Fitting a minibinder to a TerB family protein

A surface that mixes aromatic rings with acidic side chains poses a chemical problem: a binder must cover the greasy parts without stranding the charges. Here that largely helical surface belongs to a TerB family tellurite resistance protein from a Flavobacteriales bacterium.

Target sequence, possibly a single domain: MTTTHPELYANIGFVLYSIAASDRRIAPAEVEVFKQQVKKNWLPLEDSTDEFGTDAAHYYISISFDYAHEQGMSADDAFERFKDHYRDAPGSYDEVTRQLVRNTAAAIAAAFSGKNKTELVRARTGGGLVRT

Starting minibinder, 78 residues: KKKKKKKKKSVFPKSYLKSMAKKIAKFIKKLKKFKKNGDVDSEEYKETKKAVIILIRFLLRYSKDLAKKLLKKYAKVQ

Structure prediction before any mutation:
């Protein structure tokens, strides 16, 4: 299944938002942490050769996050959007991309609530455990 | 339900495309400031310019009206 890099990165923004919004609040400091982590982890992507460029990844991720936040999207709705795309294009989520998503999600989870969201990160990035 | 006439759920609904267009417009304003300051050789200018071009090309696929408005703004900065 083929997908575009903009669709891939937009949906990565949605899954990251779902982790950040899991406790209903996204404080201004948390938005800043998100943007810094996205830049840190995604800006130095190199070897992009497609016309949309992997070097624009952090823009698509940030745009989706901002959109979800502006719309008041629920964490579950954002996660469903990501899951729909993942089911349609699972091969687009290669090991490098998965690791970047996990690293970014972990940093967001650590900063956003002061609570451990490790199990939520694992569940939503393909890792395994869910606790309600 | 199975009919193709109904638009399928898209990553990029109209409200998403409008939010993207707003961000692109902000980047174009940033390019204008860089040019006024003579900072056209900076890494941030080069990256912002590339992002504007990439995002406008993408937006052309989903909203020609928004993309054309942004292209006009971009052209005036150049």
């Amino acid at each position: 299944m083929t997908t575009t890099h903009p669709e891939l990165y937009a949906n990565i923004g949605f899954v990251l938002y779902s982790i950040a919004a899991s406790d209903r609040r996204i404080a201004p400091a948390e938005v800043e942490v998100f943007k810094q982590q996205v830049k840190k982890n995604w800006l130095p992507l190199e070897d992009s050769t497609d016309e949309f460029g992997t070097d624009a990844a952090h823009y698509y991720i940030s745009i989706s996050f901002d959109y979800a936040h502006e719309q008041g999207m629920s964490a579950d709705d954002a996660f469903e959007r990501f899951k729909d795309h993942y089911r349609d294009a699972p091969g687009s989520y290669d090991e490098v991309t998965r690791q970047l998503v996990r690293n970014t999600a972990a940093a967001i989870a650590a900063a956003f609530s002061g609570k451990n969201k490790t199990e939520l990160v694992r569940a939503r990035t393909g890792g395994g455990l869910v606790r309600t | 339900k199975k009919k193709k006439k109904k638009k399928k759920k898209s990553v990029f609904p109209k409200s998403y495309l409008k939010s993207m267009a707003k961000k692109i417009a902000k980047f174009i304003k940033k390019l204008k400031k860089f040019k006024k300051n003579g900072d056209v050789d900076s890494e941030e200018y080069k990256e912002t310019k590339k992002a504007v071009i990439i995002l406008i090309r993408f937006l052309l696929r989903y909203s020609k009206d928004l993309a054309k408005k942004l292209l006009k703004k971009y052209a005036k900065v150049q």

All structures and binding effects are computed by a model, not measured. Each design is built on and compared with the template, the best design so far. Residues belong to the binder unless marked as the target's.

Problem: What does p.Lys2Asn/p.Phe58Met do?

Solution: It scores level with the template and is not kept. Met58 rests against target Pro6 and Tyr60 as phenylalanine does, suggesting that a ring is optional here. Neither residue at loop position 2 makes a lasting contact.

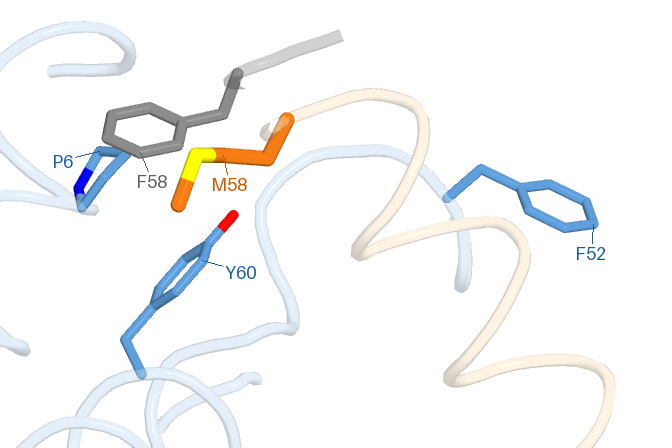
The p.Phe58Met edit, with the old side chain gray, the new one orange and target Pro6, Phe52 and Tyr60 blue. The close-ups each come from a single predicted structure, whose polar contacts are dashed; the text counts only contacts that most of the models share.

Problem: How does p.Val11Tyr/p.Thr48Ile/p.Phe58Tyr fare?

Solution: It scores below the template and is dropped. Val11 grazes target Ala10, Asn11 and Phe14, whereas the bulkier Tyr11 lies against target His85. Tyr58 keeps its predecessor's partners, and position 48 stays off the interface. The contacts reveal no clear cause.

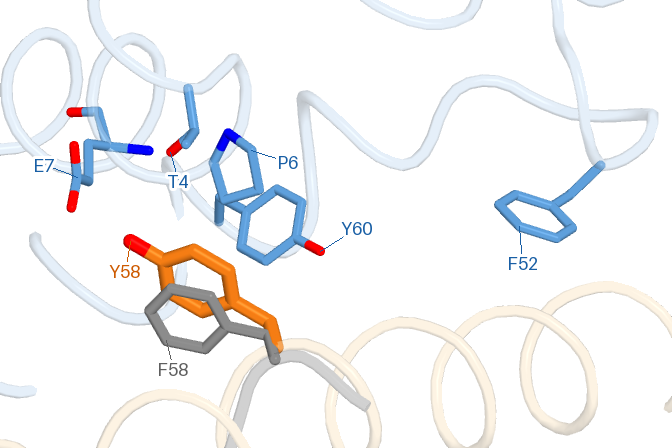
The p.Phe58Tyr edit beside target Pro6, Glu7 and Tyr60.

Problem: What follows from p.Tyr16Leu/p.Lys23Pro?

Solution: The pair is predicted to weaken binding greatly, so the template stays. In the template's first helix, Tyr16 nestles against target Phe14, Ile63 and Tyr67 and hydrogen-bonds to target Ser64, while Lys23 forms a salt bridge with target Asp66. The edited binder cannot be placed reliably. Neither new side chain can make those polar links, and proline may also disrupt the helix.

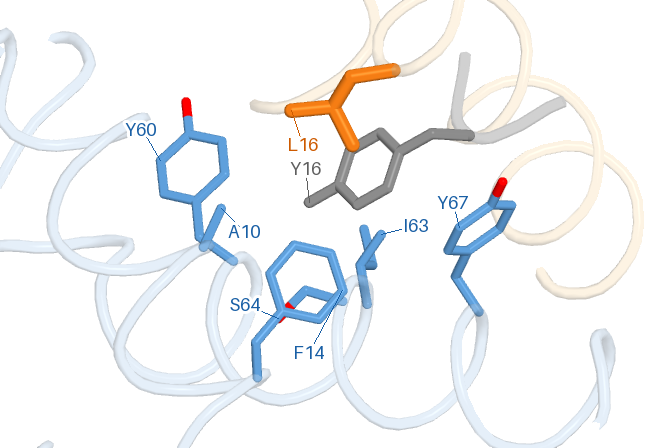
The p.Tyr16Leu edit near target Phe14, Ile63, Ser64 and Tyr67.

Problem: What about p.Tyr16Phe/p.Leu55Phe?

Solution: This design scores below the template and is set aside. Lacking a hydroxyl, Phe16 loses the hydrogen bond to target Ser64, and its contacts with target Phe14 and Ile63 also go. In the second helix, Phe55 adds target Tyr59 to leucine's partners, target Tyr60 and Ile63. Either edit could be responsible.

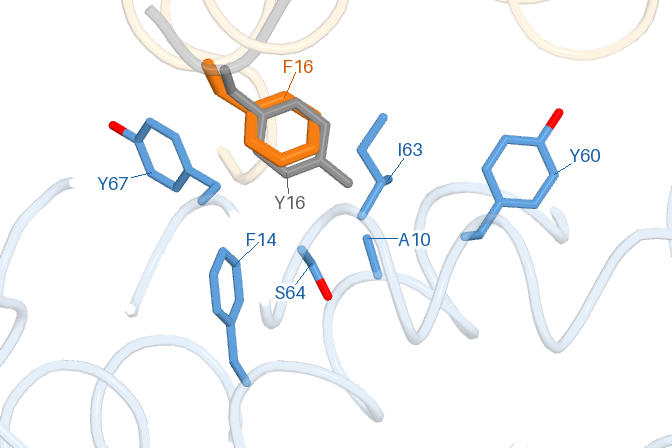
The p.Tyr16Phe edit with target Phe14, Ser64 and Tyr67.

Problem: How does p.Ser19Phe/p.Phe58Met compare?

Solution: It scores above the template and replaces it. Ser19 offers only a hydrogen bond to target Glu70, while Phe19 spreads across target Ile63, Asp66, Tyr67 and Glu70. Met58 keeps the same partners, and Val11 and Phe12 gain contacts with target Glu7 and Pro6, respectively. Since the earlier Met58 design scores level, the new ring's broad coverage is the likelier cause.

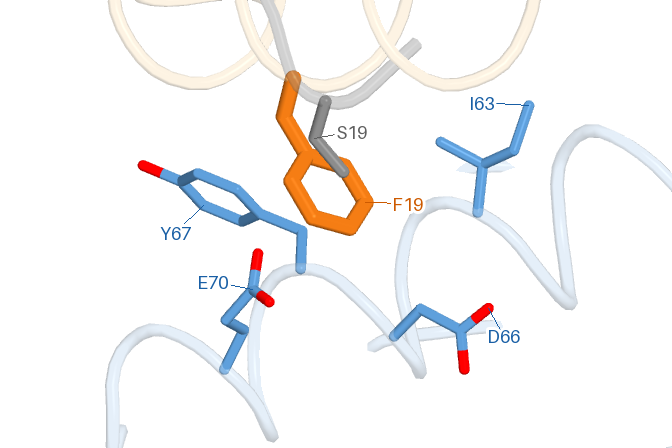
The p.Ser19Phe edit beside target Ile63, Asp66, Tyr67 and Glu70.

Problem: What does p.Pro13Gln/p.Ile54Ala/p.Arg61Gln do?

Solution: These edits are predicted to strengthen binding and are carried forward. Gln13 loses proline's faint contacts, Ala54 only brushes the target Ala56 that isoleucine presses against, and position 61 remains marginal. Meanwhile, Ser10 and the Val11 backbone gain hydrogen bonds to target Glu7. The loop may settle better, but no single edit can take the credit.

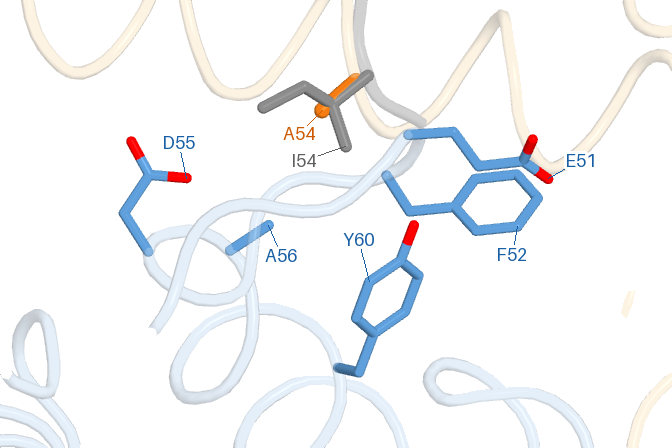
The p.Ile54Ala edit near target Phe52, Ala56 and Tyr60.

Problem: Where does p.Phe19Leu/p.Ala54Leu/p.Arg57Glu land?

Solution: Predicted binding is essentially unchanged, and the template stays. Leu19 holds target Asp66 and Tyr67 but releases target Ile63 and Glu70. Leu54 merely skims the surface, and position 57 stays clear of it. New packing between Ser15 and target Tyr67 may offset the smaller footprint.

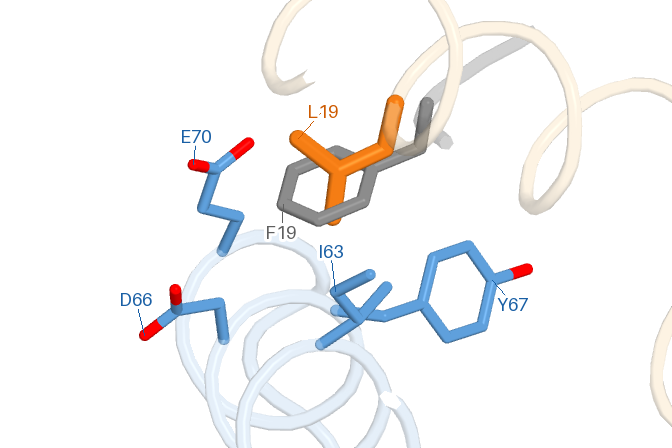
The p.Phe19Leu edit with target Ile63, Asp66, Tyr67 and Glu70.

Problem: What happens with p.Tyr16Arg/p.Lys23Met?

Solution: The design scores far below the template and is discarded. No dependable binding arrangement emerges. Arginine brings charge to a largely hydrophobic patch, and methionine cannot form the salt bridge to target Asp66. Both are plausible costs, but the same two positions again change together.

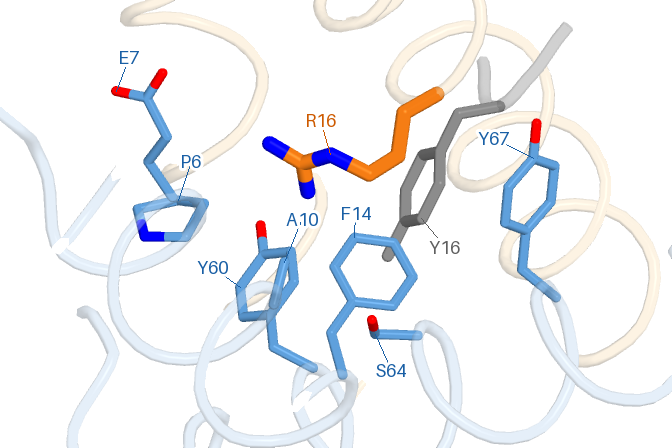
The p.Tyr16Arg edit beside target Phe14, Ser64 and Tyr67.

Problem: How does p.Phe12Leu/p.Ser15Ala/p.Lys50Arg fare?

Solution: It is predicted to weaken binding and is not kept. Phe12 covers target Pro6, Glu7 and Ala10, whereas Leu12 just grazes the glutamate. Ala15 loses serine's hydrogen bond to target Tyr67, and Arg50 has less contact with target Asp55 than lysine. Tyr16 also loses its bond to target Ser64, so the cost may extend beyond the edited sites.

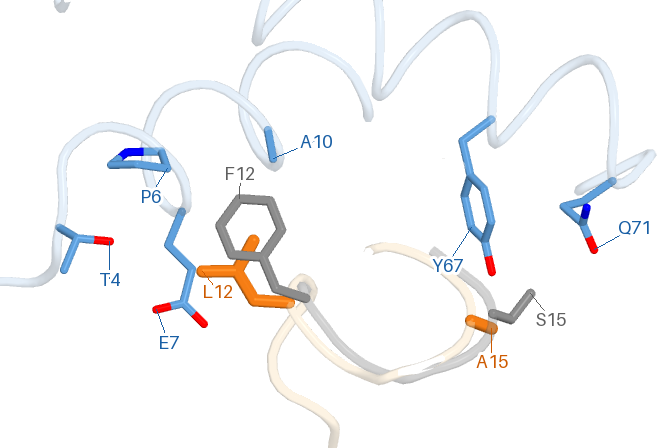
The p.Phe12Leu/p.Ser15Ala edits near target Pro6, Glu7, Ala10 and Tyr67.

Problem: What about p.Val11Ile/p.Phe12Tyr/p.Leu55Gln?

Solution: It scores below the template, which stands. Tyr12 hydrogen-bonds to the backbone of target Pro6 and Glu7, but Ile11 loses valine's backbone bond to that glutamate. Gln55 keeps target Tyr60 and gives up target Ile63, perhaps because a polar amide suits this greasy spot poorly. Tyr16 again loses its hydrogen bond.

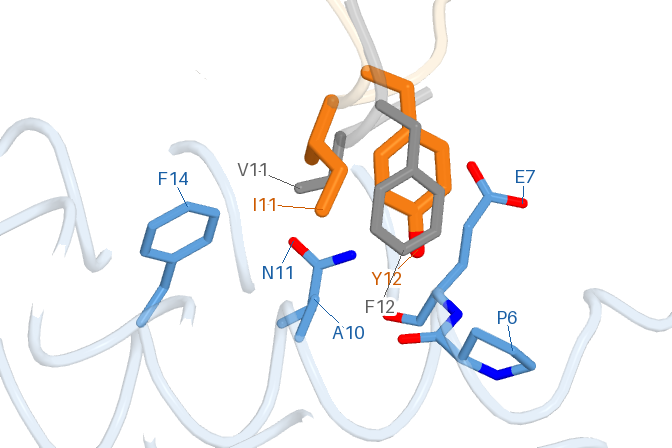
The p.Val11Ile/p.Phe12Tyr edits with target Pro6, Glu7, Ala10 and Phe14.

Problem: What follows from p.Ser10Tyr/p.Phe12Thr/p.Phe19Tyr?

Solution: Binding is predicted to weaken sharply, and the edits are dropped. Tyr19 retains phenylalanine's contacts and adds a hydrogen bond to target Glu70. However, positions 10 and 11 lose their bonds to target Glu7, and Thr12 moves to target Arg81. The loop's rearrangement may outweigh the added bond.

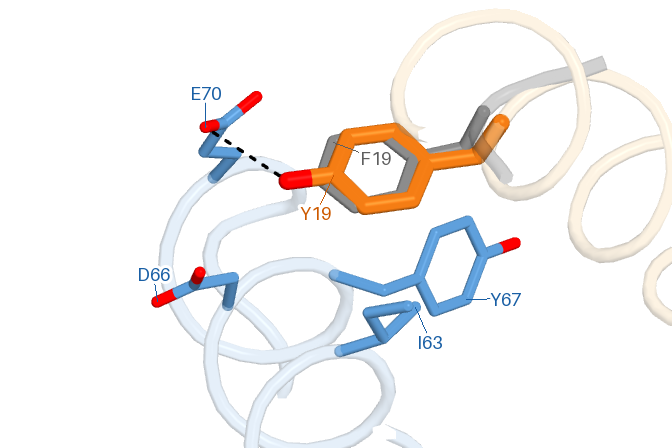
The p.Phe19Tyr edit beside target Ile63, Asp66, Tyr67 and Glu70.

Problem: How does p.Phe12Ala/p.Lys29Glu/p.Ile53Val compare?

Solution: It scores above the template and takes its place. Ala12 gives up the ring's contacts, and positions 29 and 53 remain off the interface. The binder shifts: Lys9 forms a salt bridge with target Glu7 in place of the hydrogen bonds from Ser10 and Val11, and Ser10 meets target Phe14. This alternative grip may explain the gain, though no edit is isolated.

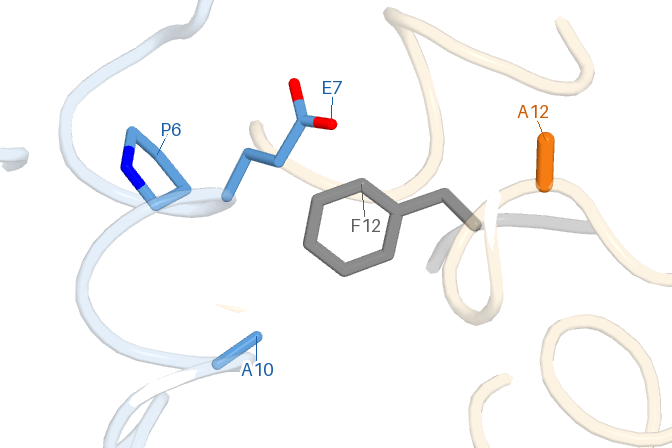
The p.Phe12Ala edit near target Pro6, Glu7 and Ala10.

Problem: What does p.Leu55Phe/p.Arg57His/p.Tyr74Phe do?

Solution: The design scores far below the template and is set aside. Phe55 again adds target Tyr59, His57 touches target Phe52 as arginine does, and position 74 in the third helix makes no lasting contact. Yet the binder shifts, breaking the links from Lys9, Ser10 and Glu47 to target Glu7, Arg81 and Tyr59, respectively. Extra bulk at position 55 may push it out of register.

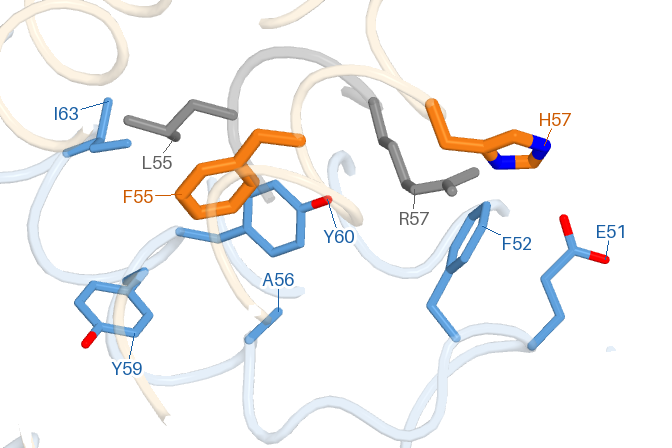
The p.Leu55Phe/p.Arg57His edits with target Phe52, Tyr59, Tyr60 and Ile63.

Problem: Where does p.Ala51Gln/p.Arg57His/p.Tyr62Gln land?

Solution: These edits are predicted to weaken binding greatly, so the template stays. Gln51 keeps alanine's contact with target Tyr59, but His57 leaves target Phe52 and Gln62 loses tyrosine's hydrogen bond to target Glu7. Lys9 trades that glutamate for target Asp88. Glutamine may be too short to stand in for Tyr62.

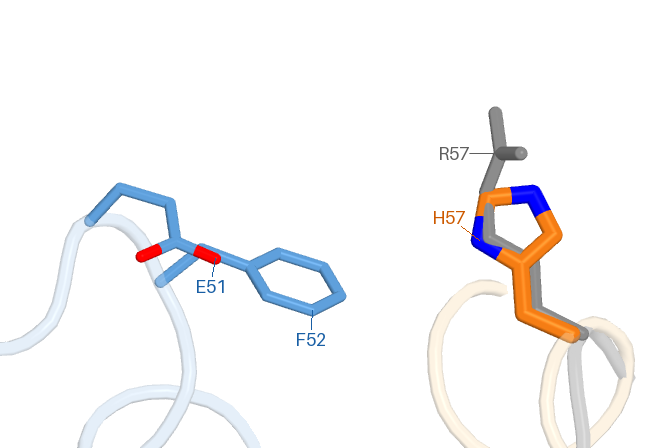
The p.Arg57His edit beside target Glu51 and Phe52.

Problem: What happens with p.Lys50Arg/p.Arg57His/p.Tyr62Gln?

Solution: It scores far below the template and is discarded. Position 50 swaps packing against target Tyr59 for a salt bridge with target Asp55, His57 keeps target Phe52, and Gln62 turns to target Pro6 and Tyr60. In the shifted complex, both Lys9 and position 62 lose target Glu7, which may cost more than the new contacts repay.

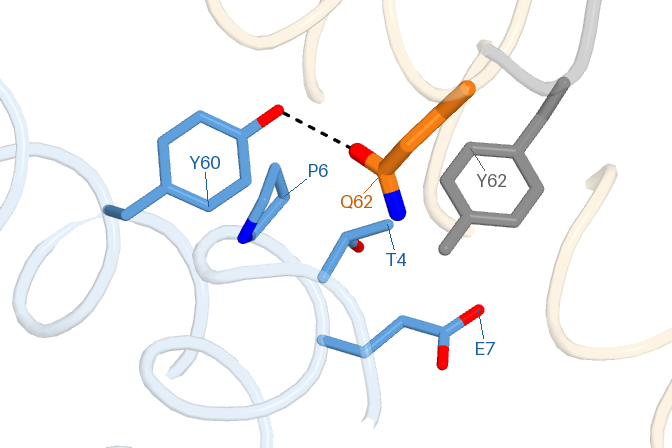
The p.Tyr62Gln edit near target Thr4, Pro6, Glu7 and Tyr60.

Problem: How does p.Ser15Ala/p.Leu55Phe fare?

Solution: The pair is predicted to weaken binding sharply and is not kept. Ala15 loses the hydrogen bond to target Tyr67, while Phe55 once more adds target Tyr59. The binder shifts, and Ser10 loses target Phe14 and Arg81. Every design with Phe55 scores below its template, which suggests crowding, although that edit never appears alone.

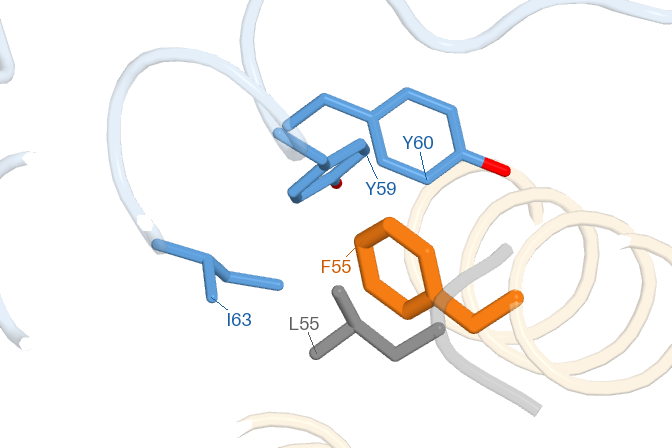
The p.Leu55Phe edit with target Tyr59, Tyr60 and Ile63.

The best design carries p.Phe12Ala/p.Pro13Gln/p.Ser19Phe/p.Lys29Glu/p.Ile53Val/p.Ile54Ala/p.Phe58Met/p.Arg61Gln. It scores far above the start, and its interface is predicted with confidence.

Its sequence: KKKKKKKKKSVAQKSYLKFMAKKIAKFIEKLKKFKKNGDVDSEEYKETKKAVVALIRMLLQYSKDLAKKLLKKYAKVQ

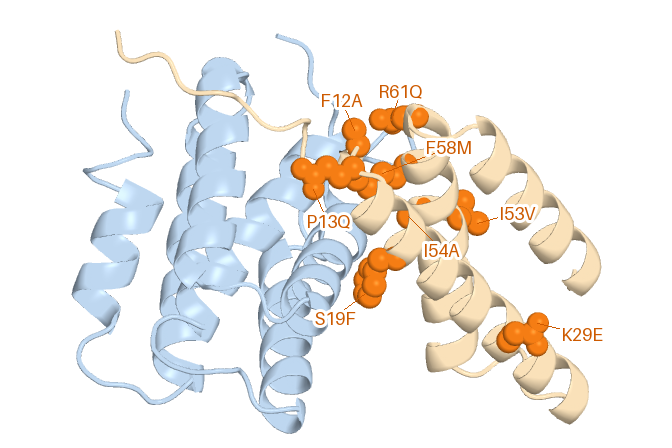
The whole final complex, with the target pale blue, the binder pale orange and side chains that differ from the start as orange spheres.

The predictions favor a hydrophobic center edged with polar links, though each preference is inferred from grouped edits. On the first helix, that means tyrosine at 16 for target Phe14, Ser64 and Tyr67, and a large hydrophobic residue at 19, either phenylalanine or perhaps leucine. Flanking them, Ser15 offers a hydroxyl to target Tyr67 and Lys23 a positive charge to target Asp66.

On the second helix, they favor modest nonpolar side chains against target Tyr59, Tyr60 and Ile63, as in Ala51, Ala54 and Leu55, with methionine or phenylalanine at 58. Arg57 lies against target Phe52, while Tyr62 and the loop's Lys9 together hold target Glu7. Position 12 can be small when the loop finds this grip.

They disfavor designs that replace Tyr16 and Lys23, remove the hydroxyl at 15, put phenylalanine or glutamine at 55, or pair His57 with Gln62. An added local contact seldom helps the prediction when established links elsewhere break.